Mutating a minibinder against a biotin carboxyl carrier protein

The target is the acetyl-CoA carboxylase biotin carboxyl carrier protein subunit from the TACK group.

Target sequence: MRKFRVKIGDKVFEVEVEEVGIEKPSIPIEVPAPPPPPGEVTPPRPTAEVKAPIAKVPGLVQAPIPGTIISIKCREGDLVKAGDPLLVLESMKMENVIYSPKAGRIKKIYVSENVSVNFGDPLVEIE

Starting binder: SRVRMIEDEINNKKEMQQQAIQMYKNNKRKLERALRRAKKKGDKKEQRRTEKKMRDMHADFKRNDREYDRMLRQLQRMLERAIREEQ

Here is the predicted structure of the unmutated complex.
Amino acid sequence: MRKFRVKIGDKVFEVEVEEVGIEKPSIPIEVPAPPPPPGEVTPPRPTAEVKAPIAKVPGLVQAPIPGTIISIKCREGDLVKAGDPLLVLESMKMENVIYSPKAGRIKKIYVSENVSVNFGDPLVEIE
Amino acid sequence: SRVRMIEDEINNKKEMQQQAIQMYKNNKRKLERALRRAKKKGDKKEQRRTEKKMRDMHADFKRNDREYDRMLRQLQRMLERAIREEQ
């Protein structure tokens, strides 16, 4: 007797499991949905130390989500306007274009194609 | 001052969290449109693929959002400590 009502949409799940001595080998792995807590594997947050050295460089574009750089749409020295595409980041099989937050010239590009990035990693600096 | 630096980082992380939320909303709308098109065409394979992608994307968003919340809580504790030390 098992009742799995997995609600999609951000509500908690309603799961009911009965454990009976033996033999339920394939039962509920109701591995609690969360057990790899988001810190799935510990080491992956090399920047987990939230030390805010100089995180605030004016014009620094940082990664808002972790992912992999698929392509870079600009070069150092280019003039850009707010809203111009700078690069494409893949996360969860969705491509997300990172756009320039302001007009300016590309001063430095910190990443290259196929590089993985995490939250806050610098991507592009615009002056 | 150390208090100001921590406040600036908190604001920066909040801005980045909002960017991630907006990206999720945009992608969710794209997938919702794709799901409606697949349903209209009766394409069950595409319908299932899109639904799975929506579930995976939602789970990833929740995970990333919890990481932002964790980082912000940590920064808030650092801010409170820094304020006490300045007194």
């Amino acid at each position: 007797m098992r009742k799995f009502r997995v609600k999609i949409g951000d509500k908690v799940f309603e799961v009911e499991v009965e454990e009976v001595g033996i033999e339920k080998p394939s039962i509920p792995i109701e591995v609690p949905a969360p057990p790899p807590p988001p810190g799935e594997v510990t080491p992956p947050r090399p920047t987990a130390e939230v030390k805010a050295p100089i995180a605030k460089v004016p014009g620094l574009v940082q990664a808002p989500i972790p992912g992999t750089i698929i392509s870079i749409k600009c070069r150092e020295g280019d003039l850009v306007k707010a809203g111009d595409p700078l690069l494409v980041l893949e996360s969860m099989k969705m491509e997300n274009v990172i756009y320039s937050p302001k007009a300016g010239r590309i001063k430095k590009i910190y990443v290259s194609e196929n590089v993985s990035v995490n939250f806050g990693d610098p991507l592009v600096e615009i002056e | 001052s150390r208090v100001r630096m921590i406040e600036d980082e908190i604001n920066n992380k909040k801005e980045m969290q909002q960017q991630a939320i907006q990206m999720y909303k945009n992608n969710k709308r794209k997938l919702e449109r794709a799901l409606r098109r697949a349903k209209k065409k009766g394409d069950k394979k595409e319908q299932r693929r899109t639904e799975k992608k929506m579930r995976d994307m939602h789970a990833d968003f929740k995970r990333n959002d919890r990481e932002y919340d964790r980082m912000l809580r940590q920064l808030q504790r650092m801010l409170e400590r820094a304020i006490r030390e300045e007194q």

Every structure and binding outcome here is a computed prediction, with no measured affinity behind it.

Step 1. Introducing Y68A into the binder increases its predicted affinity for the target. In the binder's second helix, Y68 hydrogen-bonds to the backbone of target P64 and packs against target F119. Alanine gives up the hydrogen bond but still touches F119. The binder resettles: its E67 leaves F119, its K13 and M16 arrive there, and its M5 reaches target P53. Removing the ring may let the first helix sit more favorably. Y68A is carried forward.

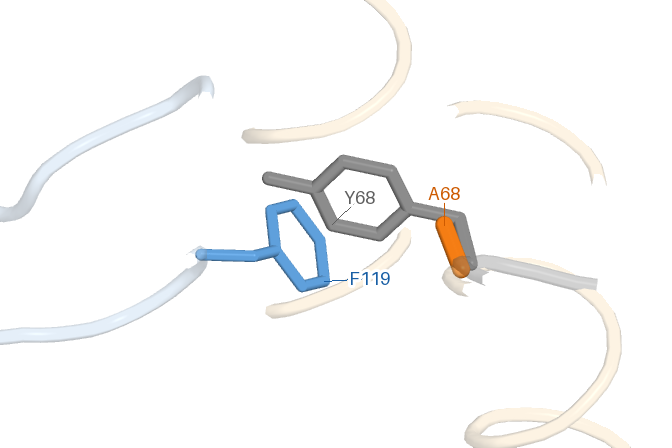
Y68A beside target F119, with the old side chain gray, the new one orange and target residues blue. Throughout, dashed lines are the polar contacts of just the one model drawn; the text goes by what most predictions agree on, which may be fewer bonds.

Step 2. With A20L, the running best is predicted to remain by far the better binder. A20, in the binder's first helix, only grazes target P64 and I65, and the leucine variant has no reliable docking position. What looks like a gap to fill probably has too little room for leucine.

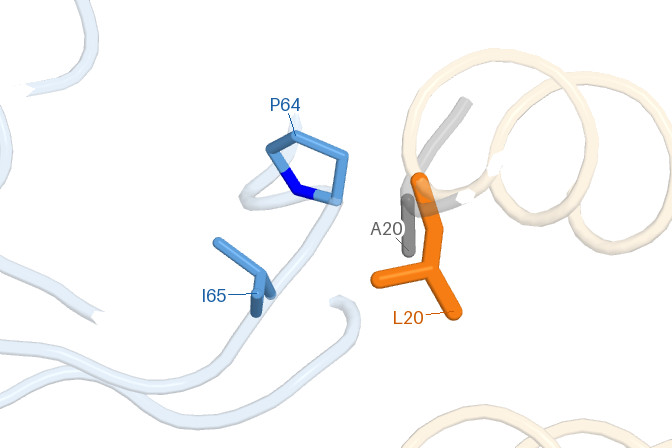
A20L with target P64 and I65.

Step 3. The predicted effect of M23H and N64F together, judged against the running best, is a large reduction in binding. Binder M23, in the first helix, lies against target P64 and I65, while binder N64, in the second, rests on target P66. With rings at both positions, no convincing complex forms, and this step cannot separate their effects.

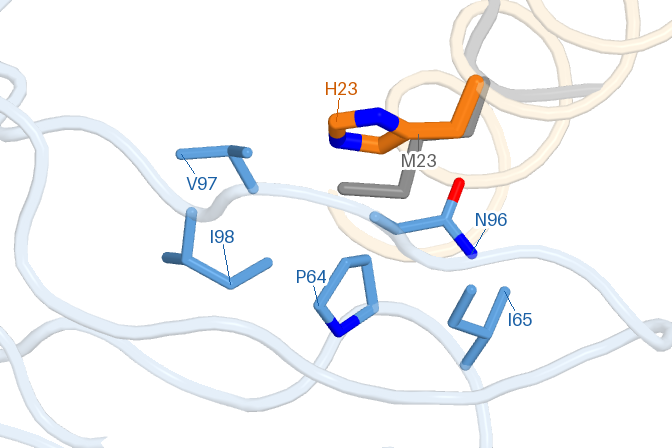
M23H, overlaid on the earlier pose, with target P64, I65, N96, V97 and I98.

Step 4. Introducing A68F sharply decreases predicted affinity. Phenylalanine touches target F119, as alanine does, but the binder shifts. Its E67 returns to F119 and its N64 hydrogen-bonds to the target's P64 backbone, while its M5, K13 and M16 let go of target P53, F119 and G120, respectively. Phenylalanine may bring the cost of tyrosine's bulk without the hydroxyl that partly repays it.

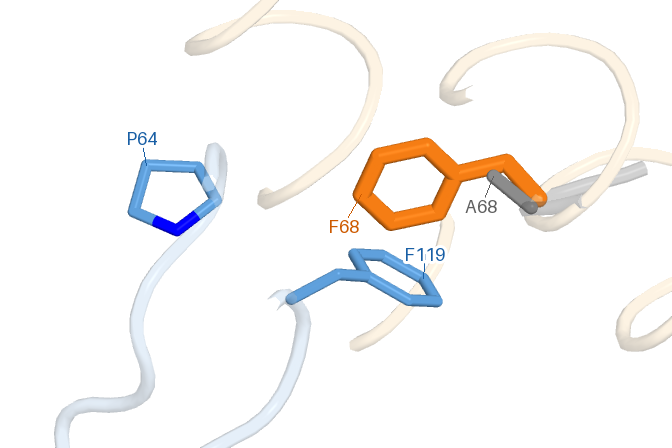
A68F with target P64 and F119.

Step 5. With M23H and D56E, the variant is expected to roughly match the running best. Binder H23 keeps target I65 and trades P64 for packing and a hydrogen bond with N96, a polar partner suited to an imidazole. In the second helix, E56 only brushes target K93, which D56 packs against, and binder M5 loses target P53. Gains and losses may cancel, and neither mutation is kept.

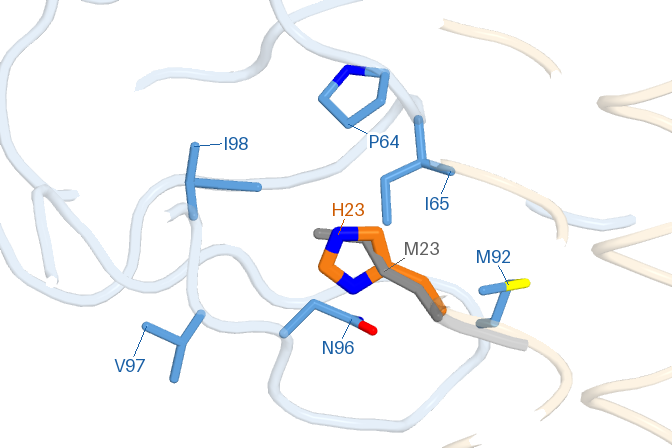
M23H with target P64, I65, M92, N96, V97 and I98.

Step 6. The computed effect of Q19L on binding is essentially neutral. Glutamine and leucine both pack against target P64 from the first helix, despite a shift in pose. The proline ring seems to need only some aliphatic surface here, which either side chain supplies.

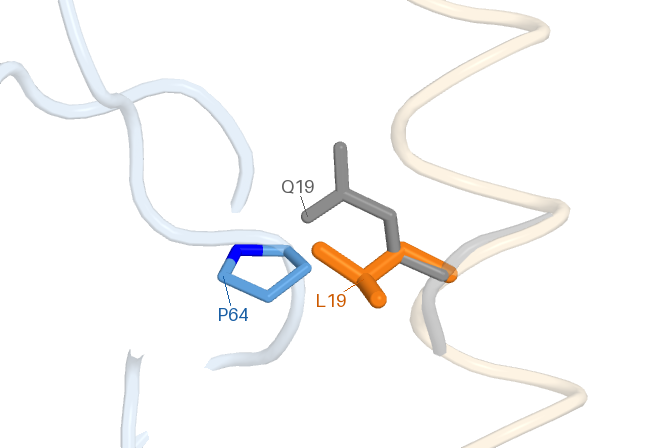
Q19L with target P64.

Step 7. Introducing N64F alone leaves predicted affinity about unchanged. The ring extends this position's contact from target P66 to I65 and F119. Binder D60 gains a salt bridge to target K93 and binder A20 settles on target I65, but binder M23 loses I65 and binder M5 loses P53. The extra packing apparently comes at a price. Since M23H is also tolerated in step 5, the loss in step 3 probably reflects the combination.

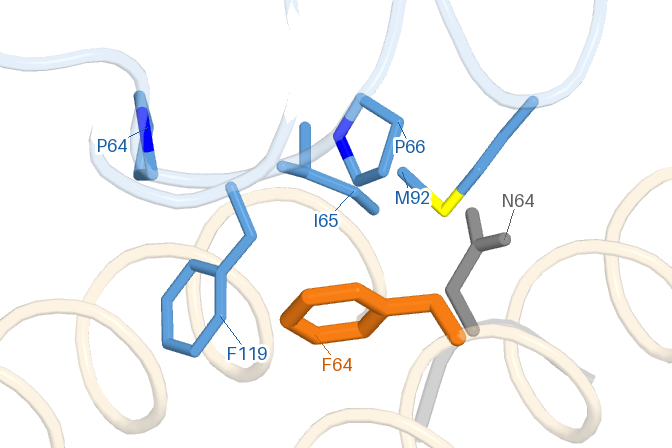
N64F with target P64, I65, P66, M92 and F119.

Step 8. If A20L and M23H go in together, the running best is predicted to stay far ahead. A20 and M23 sit a helical turn apart, both facing target P64 and I65, and the variant cannot be placed with confidence. Leucine is the likelier cause, since it does the same alone in step 2.

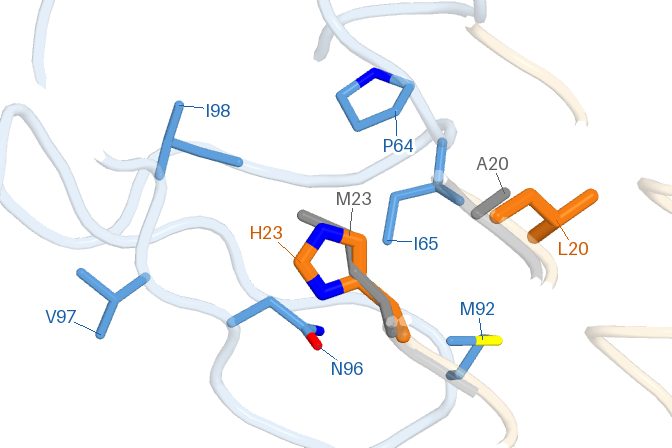
M23H and A20L, overlaid on the earlier pose, with target P64, I65, M92, N96, V97 and I98.

Step 9. The predicted effect of D56E alone is about neutral. Glutamate packs against target K93 just as aspartate does, while the pose moves and binder M5 slips off target P53. The longer side chain keeps the charge and finds no new partner, so either acid seems adequate beside this lysine.

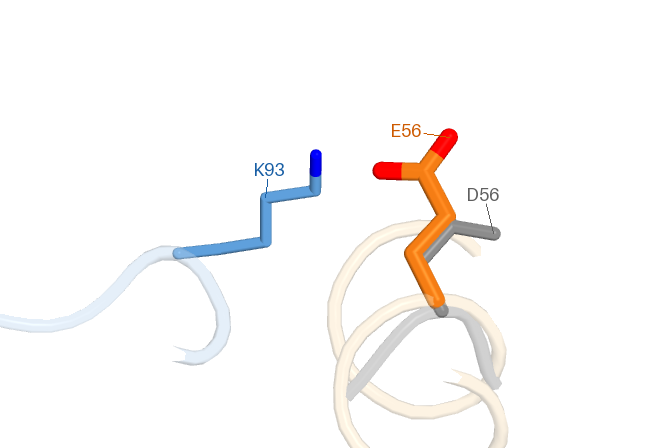
D56E with target K93.

Step 10. Introducing A20W greatly decreases predicted affinity. The alanine's light touch on target P64 and I65 gives way to a complex with no dependable pose. An indole is much larger than leucine, which strengthens the inference that space is limiting here.

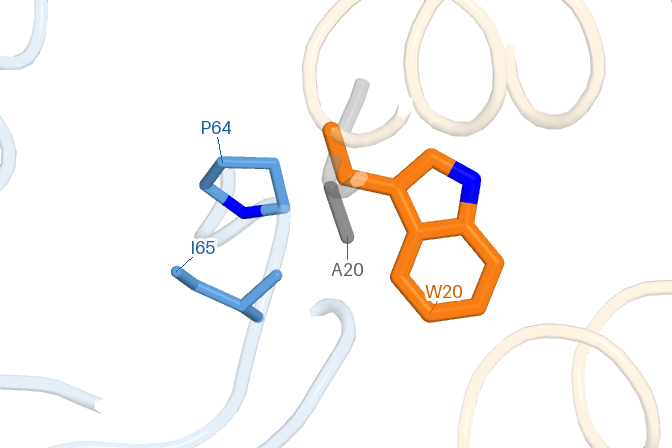
A20W with target P64 and I65.

Step 11. With N64D, the variant is modelled as binding about as well as the running best. Aspartate rests on target P66 as asparagine does, and binder M5 again loses target P53 as the pose shifts. The two side chains have nearly the same shape, and the added charge finds no salt bridge.

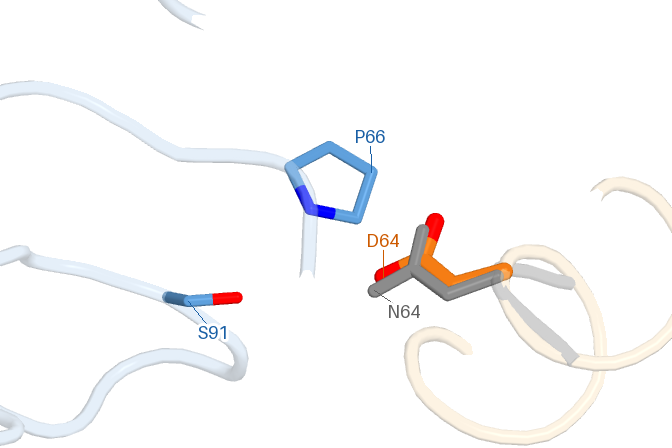
N64D with target P66 and S91.

Step 12. The predicted effect of N64I, judged against the running best, is an improvement. Isoleucine keeps target P66 and adds M92. The binder loses its M5 contact with target P53, but engages target K93 through packing by K53 and a salt bridge from D60. A compact, branched hydrophobe plausibly suits the proline and methionine better than a polar group, while demanding less room than phenylalanine. N64I joins Y68A in the running best.

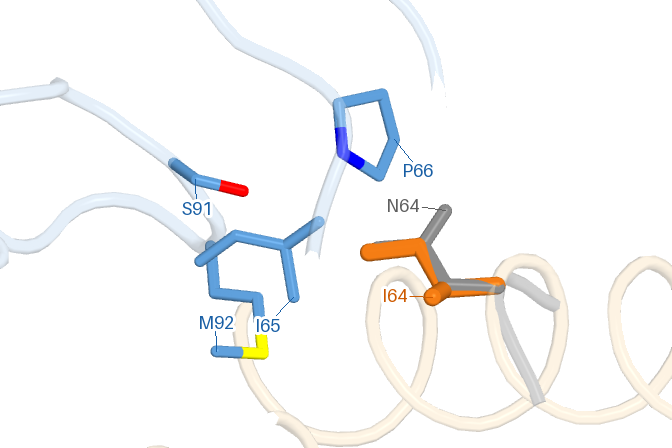
N64I with target I65, P66, S91 and M92.

Step 13. Introducing M5D leaves predicted affinity much as it is. M5, near the start of the binder's first helix, now touches target A55, whereas aspartate holds no lasting contact. Binder M23 picks up target N96 as the pose adjusts. Position 5 appears to be peripheral.

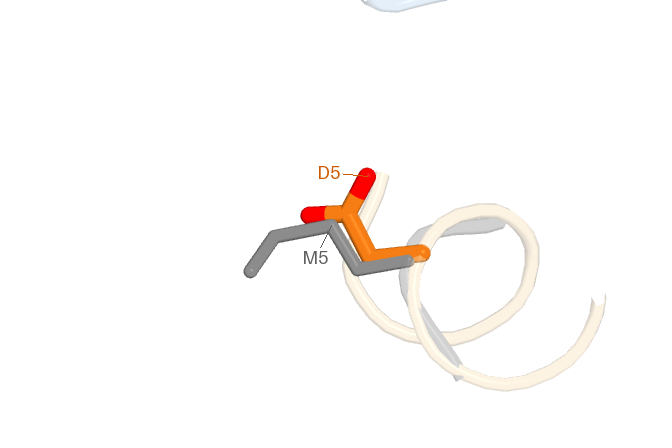
M5D, with no target residue near enough to be drawn.

Step 14. If A20L is added to the I64 design, the running best is again predicted to be much the better binder. This time leucine docks, packing on target I65 where alanine barely reaches, and binder M23 gains target N96. However, binder I64 loses target M92 and binder K53 loses target K93, both contacts acquired in step 12. Leucine seems to make room by displacing the second helix from the target.

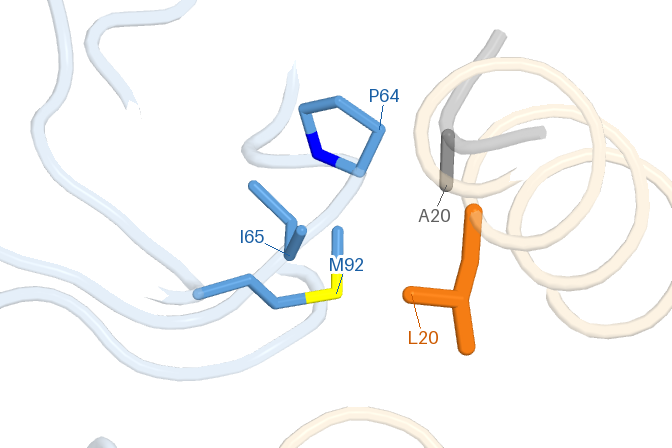
A20L with target P64, I65 and M92.

Step 15. The computed effect of M23H and A68Y together is an improvement in binding. Binder H23 again exchanges target P64 for packing and a hydrogen bond with N96, keeping I65. The restored Y68 hydrogen-bonds to the target's P64 backbone and packs on F119. Binder I64 spreads onto target I65 and F119, and binder E67 returns to F119 as K13 and M16 leave it. Tyrosine's value may depend on its neighbors, given step 1, but neither mutation is tested alone in this background. Both are carried forward.

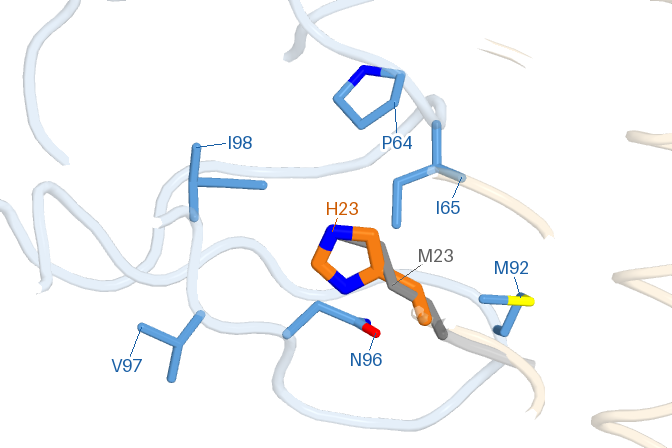
M23H with target P64, I65, M92, N96, V97 and I98.

Step 16. Introducing I64F sharply decreases predicted affinity. Binder I64 is by now nestled among target I65, P66, M92 and F119, and the phenylalanine variant has no trustworthy pose. The rigid ring probably overfills this site. As in step 3, F64 fares badly in a binder carrying H23, although it is tolerated with M23 in step 7.

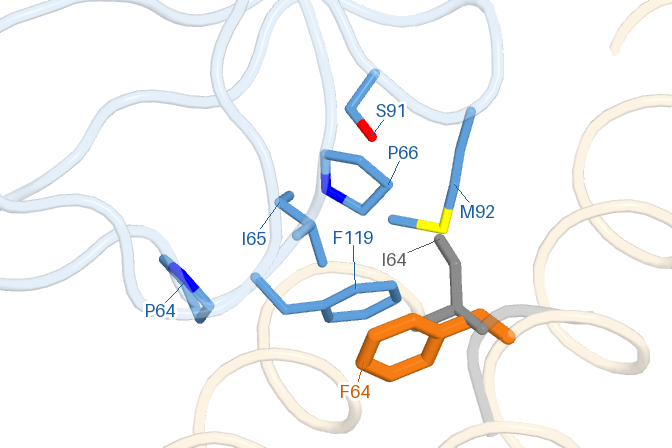
I64F, overlaid on the earlier pose, with target P64, I65, P66, S91, M92 and F119.

Step 17. With A20L in the H23, I64 and Y68 background, the running best is expected to bind far better than the variant. Alanine still just skims target P64 and I65, and leucine yields no credible complex. The changes around it seem to have opened no extra room.

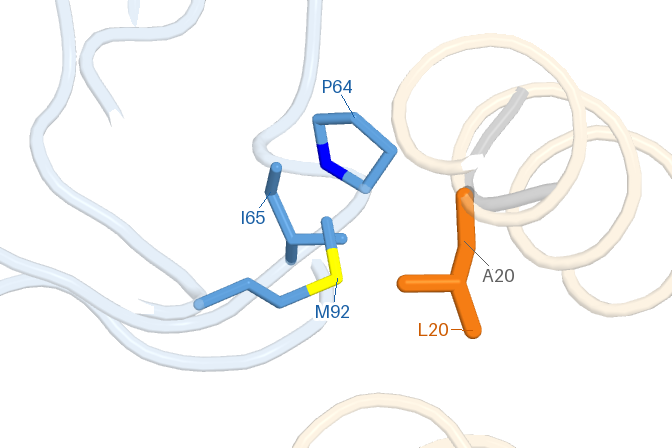
A20L, overlaid on the earlier pose, with target P64, I65 and M92.

The overall best is the design from step 15, which has a confidently modelled interface and is predicted to bind far better than the start. With Y68 restored, its net mutations are M23H and N64I.

Final binder: SRVRMIEDEINNKKEMQQQAIQHYKNNKRKLERALRRAKKKGDKKEQRRTEKKMRDMHADFKRIDREYDRMLRQLQRMLERAIREEQ

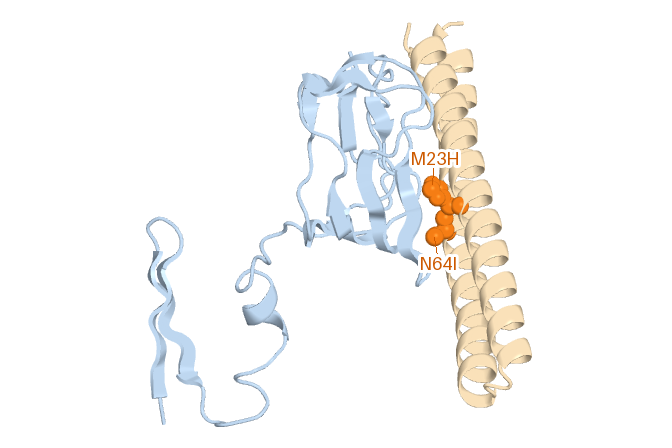
The final complex, with the target pale blue, the binder pale orange and side chains that differ from the start as orange spheres.

The predictions favor a binder that fits closely around the target's P64, I65 and P66 loop and the nearby M92 and F119. Binder position 64 does best with a medium-sized hydrophobe, isoleucine, while asparagine and aspartate are tolerated. Alongside I64, the favored pairing is histidine at 23, hydrogen-bonded to target N96, and tyrosine at 68, reaching the P64 backbone and covering F119. In the starting background, alanine is preferred at 68, so that position has to be judged with its neighbors.

Around this core, binder D60 forms a salt bridge with target K93, binder N27 hydrogen-bonds to target N96, and binder Y24, M57 and F61 pack on target M92, though none is tested by mutation. Binder positions 5, 19 and 56 accept the substitutions tried without predicted gain.

Above all, the predictions favor keeping binder position 20 small, since every variant with leucine or tryptophan there is much worse. They also argue against phenylalanine at 68, and at 64 when H23 is present.